Designing a minibinder against an oyster C-type lectin domain-containing protein

How can one small protein cover greasy patches while also satisfying the charges and backbone groups between them? That is the problem at this site on a C-type lectin domain-containing protein from oysters (Ostreidae). It comprises a hydrophobic helix near the N terminus, another helix mixing leucines with charged side chains, and loops with both polar and nonpolar residues.

The target sequence: MNGEKNYFGLFFVILAILQTASGHNCYHGWAPYKSHCYYLSTTEVTLKEALEACYNMRADLLEVKDRMEERWLELQFKIRGYVHGVWLGYSDLLQENQFLTISNAEPLNYKHWNSGEPSNTNGREHCVGYSMGTKNWNDCYCTGKLNYVCKK

The starting binder, a helical protein of 93 residues: SKEEKLEKVDLTMLKQLLQLLKLRKKASKQTKALIDNPDASQETKQALFRNIKKVGKTKELLIEMKDIRQEGDPDFDKIDALMKEFDEVMAAN

Here is the predicted structure of the unmutated complex.
């Protein structure tokens, strides 16, 4: 093969790593929904472990865009037999009492907090989980163990 | 030639993508450290905040460059401007 194949290979590598919505194809083992691909875990882990796993797959920990996405995810959680909950990619660790997306430190647009959550948090629950029991969001200890979803 | 311009664009984009991946790895490590020590200094939190913002912005710029690069007749002047902006964002304190 010639020199064109070498630099054509570089652009193909760039496309593969950036992996945008164009084409709408997901790697084997990832579930497609609209313009995104989702890895739904089979294990429960700490938030730190979830972030590491998603980072290694060049994805972000789940951030829920809207109610339609959340309803689809709830079905996925139920099918897979999730029991306790699912980490969400939000935290107030960067700015006390202000939950931001972990991926890009932005305010949340869509929110589905349980009644009274999050109020003025006063210290220890800096992380966010979707609860299978209440079907909405709670702040929680980052050292708890929940399922996780990577999104890209 | 157009082929020469595309080759230069692809090489520069790869270099910039490697810089982004390196910064993203650093931000990931800092985030995990903050989870382990929520009482980290304000300086530590602000440094992480800046790095997370840099990752987001440089990723957006690379995606925009990629979209233009894929056009049948790419706007090379716009790609060059985005590449300059990428470097400026990466260099900011």
């Amino acid at each position: 093969m010639n020199g064109e194949k070498n630099y054509f290979g570089l652009f193909f590598v760039i496309l593969a790593i950036l992996q945008t919505a164009s084409g709408h194809n997901c790697y084997h083992g990832w579930a497609p929904y609209k313009s995104h691909c989702y890895y739904l875990s089979t294990t429960e882990v700490t938030l730190k472990e979830a972030l590491e796993a998603c980072y290694n797959m060049r994805a972000d920990l789940l951030e829920v865009k809207d109610r339609m996405e959340e309803r689809w995810l709830e079905l996925q959680f139920k099918i897979r037999g999730y029991v306790h909950g699912v980490w969400l990619g939000y935290s107030d660790l960067l700015q006390e009492n202000q939950f931001l997306t972990i991926s890009n430190a932005e305010p949340l647009n869509y929110k589905h907090w349980n009644s009274g959550e999050p109020s003025n948090t006063n210290g220890r629950e800096h992380c966010v989980g979707y609860s299978m029991g209440t079907k909405n969001w709670n702040d929680c200890y980052c050292t708890g163990k929940l399922n996780y979803v990577c999104k890209k | 030639s157009k082929e020469e311009k595309l080759e230069k664009v692809d090489l520069t984009m790869l270099k910039q993508l490697l810089q982004l991946l390196k910064l993203r790895k650093k931000a990931s490590k800092q985030t995990k450290a903050l989870i382990d020590n929520p009482d980290a200094s304000q300086e530590t939190k602000q440094a992480l905040f800046r790095n997370i913002k840099k990752v987001g912005k440089t990723k957006e710029l690379l995606i925009e460059m990629k979209d233009i690069r894929q056009e049948g007749d790419p706007d090379f002047d716009k790609i060059d401007a985005l590449m300059k902006e990428f470097d400026e964002v990466m260099a900011a304190n």

All structures and binding outcomes here are computed rather than measured. Each candidate is made from and compared with the reference, meaning the best design so far.

Swapping in L17I + T31S + K66Y + R69P is predicted to give a weaker binder. In the start, binder Leu17, Lys66 and Arg69 all rest against the target's hydrophobic helix. The candidate cannot be placed reliably on the target. Proline may disrupt the binder's second helix, but the four mutations cannot be judged separately. The start remains the reference.

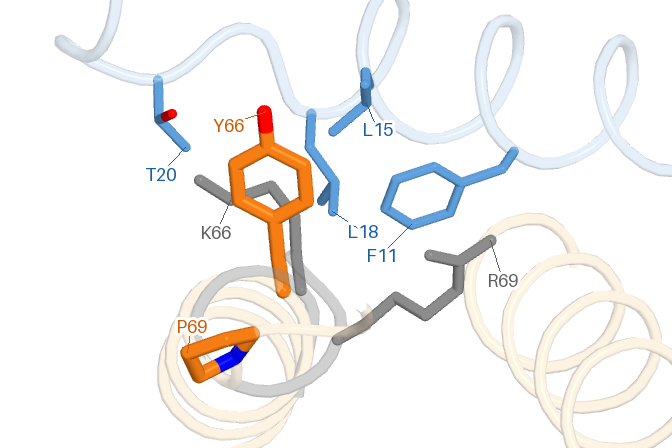
K66Y + R69P overlaid on the reference pose near target Phe11, Leu15, Leu18 and Thr20, with old side chains gray, new ones orange and target residues blue. Only one of the repeated predictions is pictured each time, with dashes for its possible hydrogen bonds; a bond that most other predictions lack is treated as absent in the text.

Let's talk about L34A. It hurts predicted binding. Binder Leu34 lies against target Leu93, and with alanine there is no trustworthy bound structure. A lone methyl group probably cannot maintain that hydrophobic contact, so leucine stays.

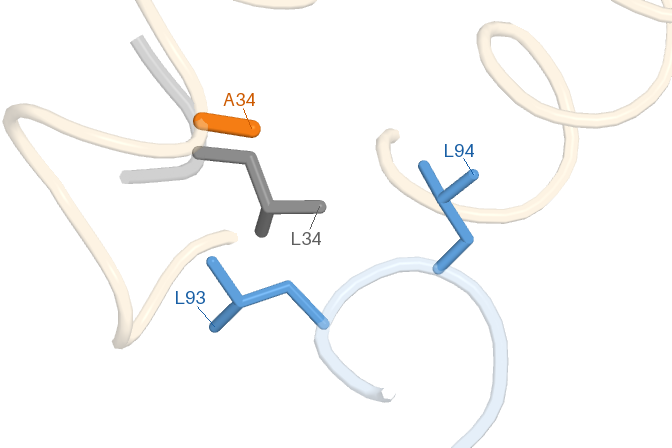
L34A beside target Leu93 and Leu94.

Computed for K32N: tighter binding. Binder Lys32 touches target Lys48 and forms a salt bridge with target Glu52, whereas asparagine keeps only the Lys48 contact. Removing a positive charge beside another lysine may outweigh the lost bridge. Contacts also appear elsewhere, including binder Lys45 against target Leu94. This candidate becomes the reference.

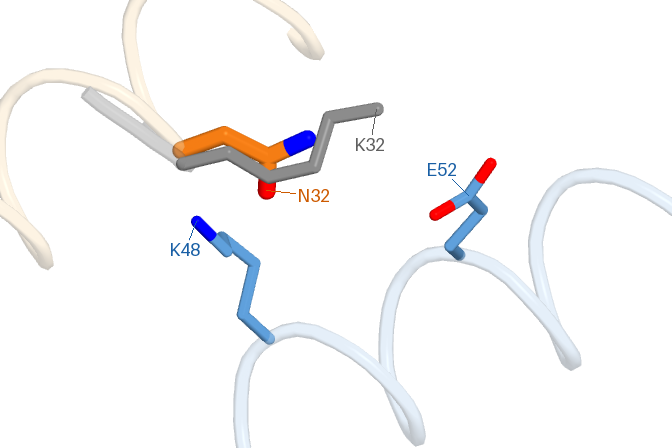
K32N with target Lys48 and Glu52.

If L14M + L21M + I35L + D36E is introduced, the predicted verdict is severe impairment. In the reference, the two binder leucines meet the hydrophobic helix, while binder Ile35 and Asp36 meet target Lys48. Each mutation looks conservative, yet together they leave no dependable model of the complex. None is kept.

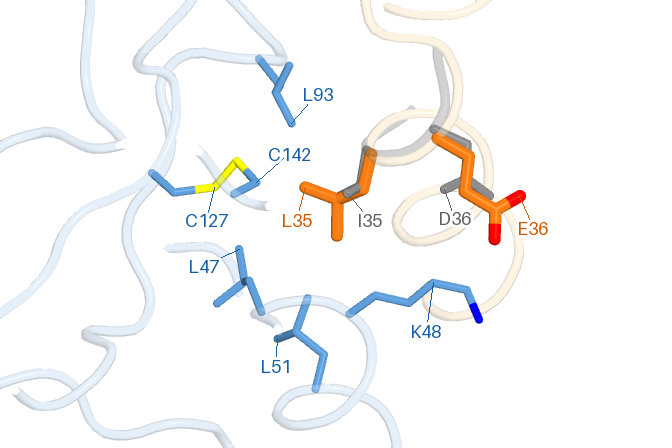
I35L + D36E near target Leu47, Lys48, Leu51 and Leu93.

Swapping in L11K is expected to make a stronger binder. Old and new side chains alike only graze target Leu10, and binder Leu6 loses its contact with target Tyr7, so the contacts do not explain the gain. L11K joins K32N in the reference.

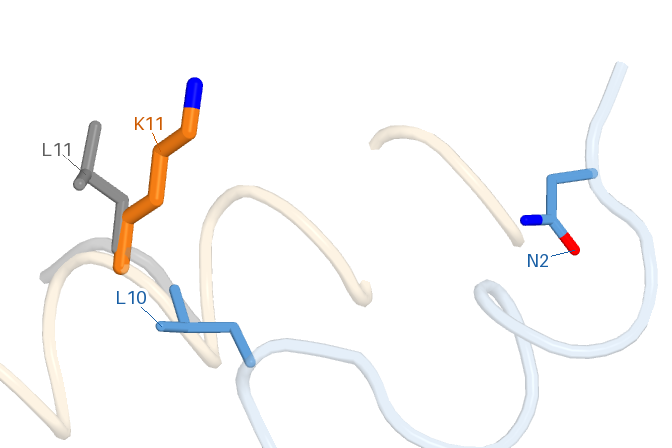
L11K near target Asn2 and Leu10.

Consider L34Q, which greatly hurts modelled binding. Glutamine still touches target Leu93 and adds a hydrogen bond to its backbone. However, the binder shifts, and its Met13 and Leu14 come away from target Ile14. An extra hydrogen bond seems poor compensation for disturbed hydrophobic packing, and the reference stands.

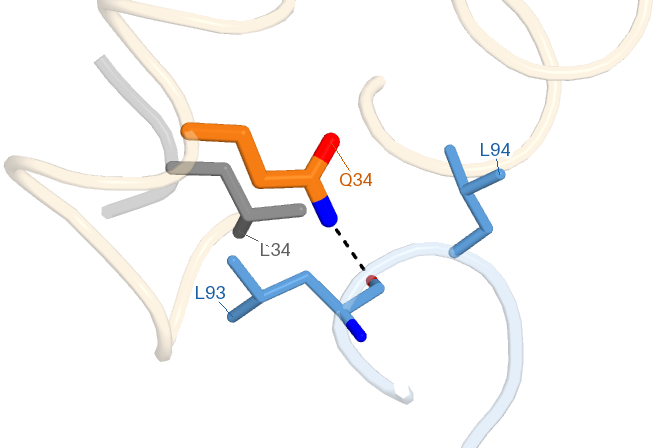
L34Q beside target Leu93 and Leu94.

Computed for Q70M: essentially unaltered binding. Both glutamine and methionine lean on target Phe11, so a greasier side chain apparently adds little here. Glutamine is retained.

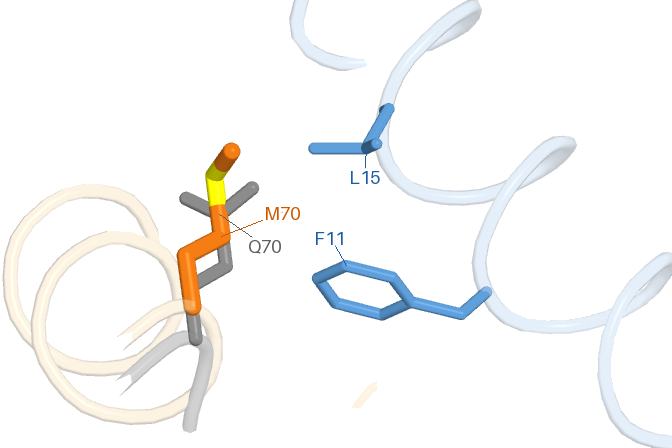
Q70M with target Phe11 and Leu15.

With K25Y + I35M + K45Y + K53Y, the prediction is much weaker binding. The three binder lysines had contacted target Tyr55, Leu94 and the loop from Asn104 to Glu106, respectively, while binder Ile35 met target Leu47 and Lys48. No convincing bound arrangement emerges. Added bulk or lost charge could be responsible, and the whole set is dropped.

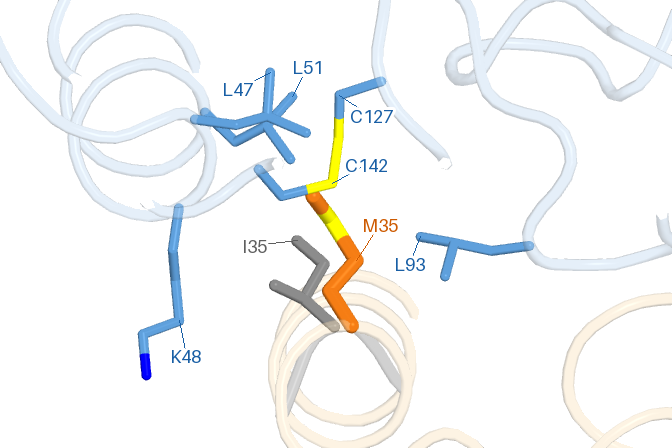
I35M overlaid on the reference pose near target Leu47, Lys48, Leu51 and Leu93.

Swapping in R69F leaves a weaker predicted binder. Arginine lies along target Phe11, but phenylalanine engages target Phe8 and Phe12 instead. Although other contacts form, binder Met13 and Leu14 lose target Ile14, as they did with L34Q. The new aromatic contacts may come at the expense of a better fit along this helix. Arginine stays.

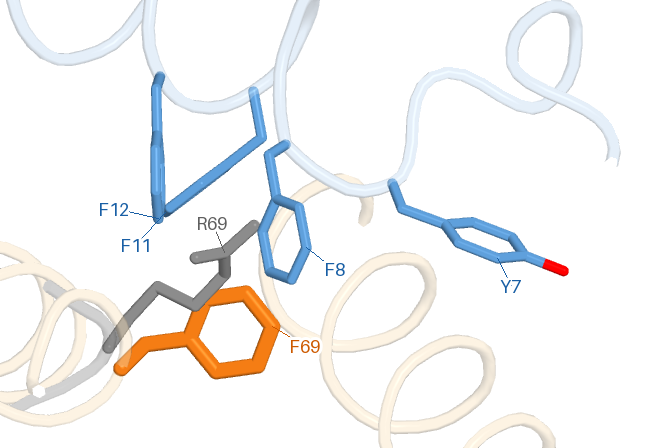
R69F among target Tyr7, Phe8, Phe11 and Phe12.

Let's turn to K53E. It sharply reduces predicted binding. Binder Lys53 hydrogen-bonds to the backbone of target Asn104 and Ala105 and forms a salt bridge with target Glu106. Glutamate hardly reaches this loop, and binder Glu60 now sits near the like-charged Glu106. The loop appears to favor a positive hydrogen-bond donor, and lysine is kept.

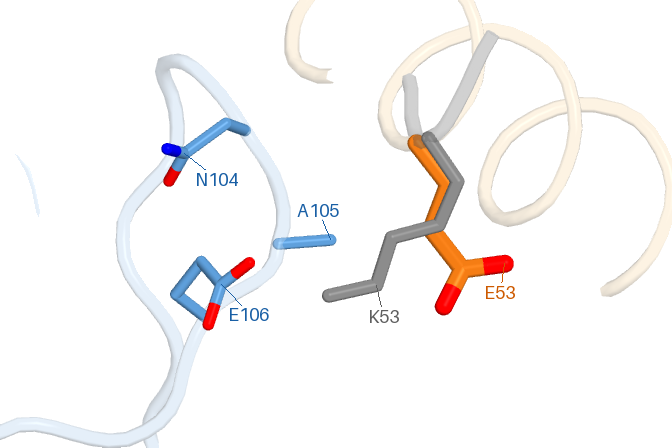
K53E facing target Asn104, Ala105 and Glu106.

Computed for L34Y: far weaker binding. Where binder Leu34 sat against target Leu93, tyrosine yields no reliable complex and is discarded. Smaller, polar and aromatic replacements have now all fared worse, suggesting that both the size and the nonpolar character of leucine matter.

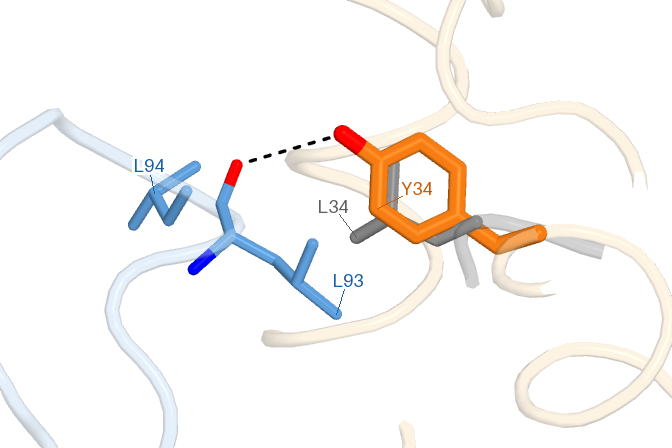
L34Y beside target Leu93 and Leu94.

If R24Q is introduced, the expected verdict is little or no change. Binder Arg24 rests on target Tyr55, hydrogen-bonds to the target's Ala59 backbone and pairs with its Asp60. Glutamine merely brushes Tyr55. A new hydrogen bond from binder Lys66 to target Thr20 may compensate, or arginine's bonds may only just repay the cost of shedding water. The reference keeps arginine.

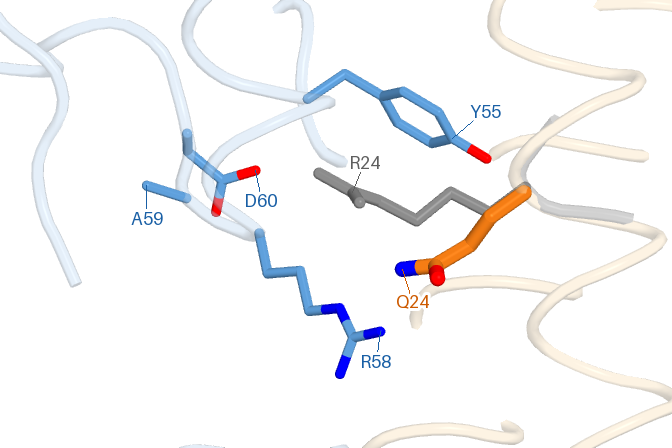
R24Q with target Tyr55, Arg58, Ala59 and Asp60.

Swapping in K45F is predicted to leave a much weaker binder. Binder Lys45 touches target Leu94, presumably through its hydrocarbon stem, while the candidate has no credible placement. A rigid ring may fit poorly where a flexible chain can keep its charged tip in water. Lysine remains.

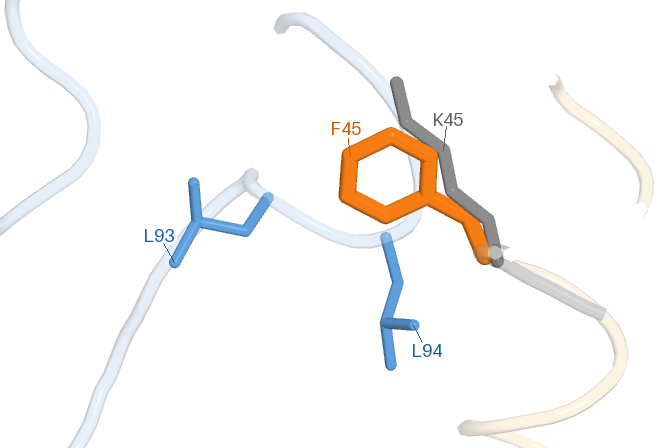
K45F overlaid on the reference pose beside target Leu93 and Leu94.

Now take I52L, which greatly helps predicted binding. Binder Ile52 contacts target Asn104, and leucine reaches both Asn104 and Ala105. The two side chains are isomers, so moving the branch one carbon outward probably improves the fit to this loop. The gain comes even though binder Lys53 loses its hydrogen bond to Asn104. I52L enters the reference.

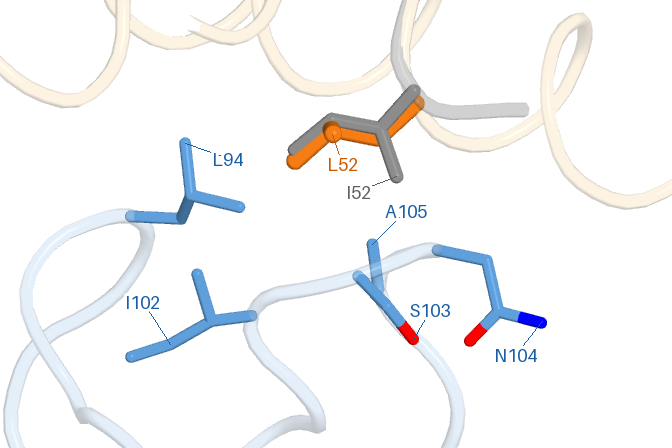
I52L against target Leu94 and the loop from Ile102 to Ala105.

Computed for D36Q: much weaker binding. Glutamine still touches target Lys48 but loses aspartate's salt bridge to it. Distant contacts rearrange too, with binder Asp10 leaving target Leu10 and Phe11. This charge pair may help position the binder's whole first helix, and aspartate is retained.

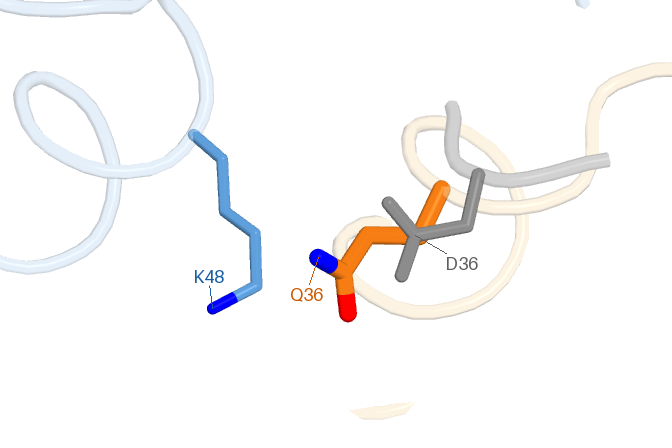
D36Q facing target Lys48.

If V55E is introduced, the model predicts a large impairment. Binder Val55 only skims target Ser103, and glutamate makes no persistent contact, so the contacts explain little. One possibility is that a charge is costly so close to the interface. Valine stays.

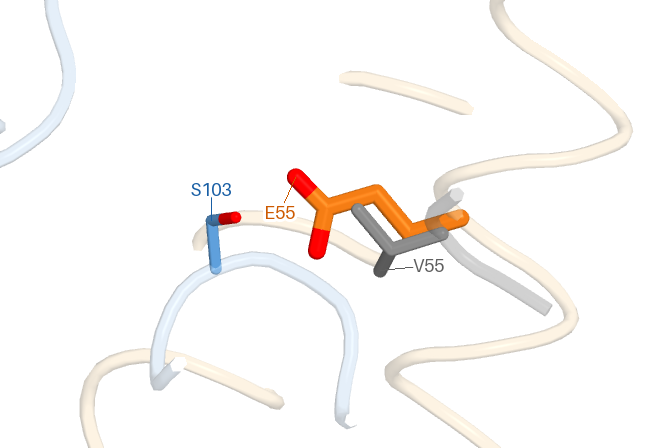
V55E near target Ser103.

Swapping in S28L + L61I + K66M + A81E gives a stronger predicted binder. Binder Ser28 touched only target Tyr55, whereas leucine spans target Leu51, Glu52 and Tyr55. Binder Met66 keeps the lysine's contacts with target Phe11 and Leu18 and trades target Leu15 and Thr20 for Ile14. Binder positions 61 and 81 have no lasting target contact before or after. Better nonpolar packing is a plausible explanation, though no mutation is tested alone. All four are carried forward.

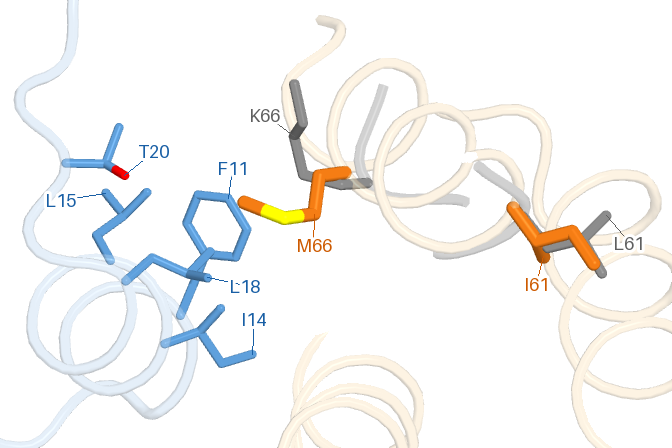
K66M + L61I with target Phe11, Ile14, Leu15, Leu18 and Thr20.

Let's talk about M13L + L28K + L52I + R69V. It badly hurts predicted binding. On the binder, position 13 loses target Ile14, and position 69 moves from target Phe11 to Tyr7. Binder Lys28 gains a salt bridge with target Glu52 but gives up target Leu51, while binder Ile52 loses target Ala105. Reversing I52L probably contributes, given its effect alone, but the other mutations may share the blame. The reference is unchanged.

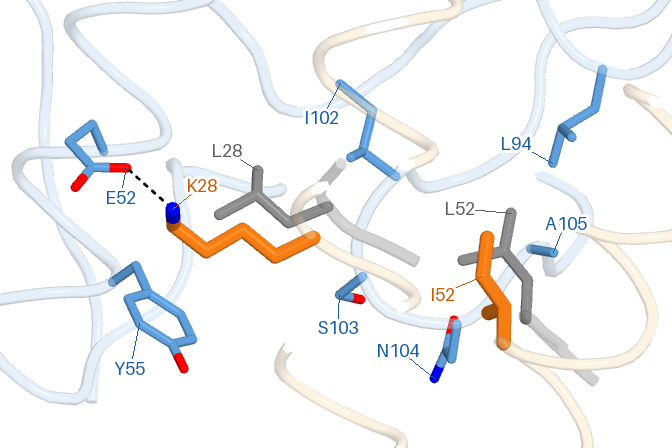
L52I + L28K with target Glu52, Tyr55, Leu94, Asn104 and Ala105.

The best design overall carries L11K + S28L + K32N + I52L + L61I + K66M + A81E. Its interface is confidently modelled, and it is predicted to bind far better than the start.

Its sequence: SKEEKLEKVDKTMLKQLLQLLKLRKKALKQTNALIDNPDASQETKQALFRNLKKVGKTKEILIEMMDIRQEGDPDFDKIDELMKEFDEVMAAN

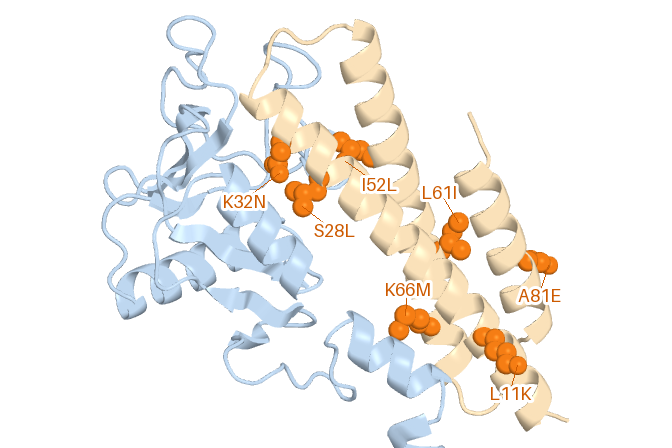
The final complex, with the target pale blue, the binder pale orange and side chains that differ from the start as orange spheres.

The predictions favor a binder that pairs well-fitted aliphatic side chains with a few particular charges. The clearest preferences are leucine at binder position 34 against target Leu93, leucine at 52 against target Asn104 and Ala105, aspartate at 36 facing target Lys48, and lysine at 53 facing target Glu106. Other salt bridges seem more dispensable: glutamine does about as well as arginine at binder position 24, and asparagine does better than lysine at 32.

Along the target's hydrophobic helix, the favored design covers Ile14 with binder Met13, Leu14 and Leu17, and keeps binder Arg69 on target Phe11. Binder Leu28 and Met66 are supported only as part of a group, and Lys11 is favored for no evident structural reason. The predictions argue against phenylalanine at binder positions 45 and 69, glutamate at 53 and 55, removing the charge at 36, and small, polar or aromatic replacements at 34.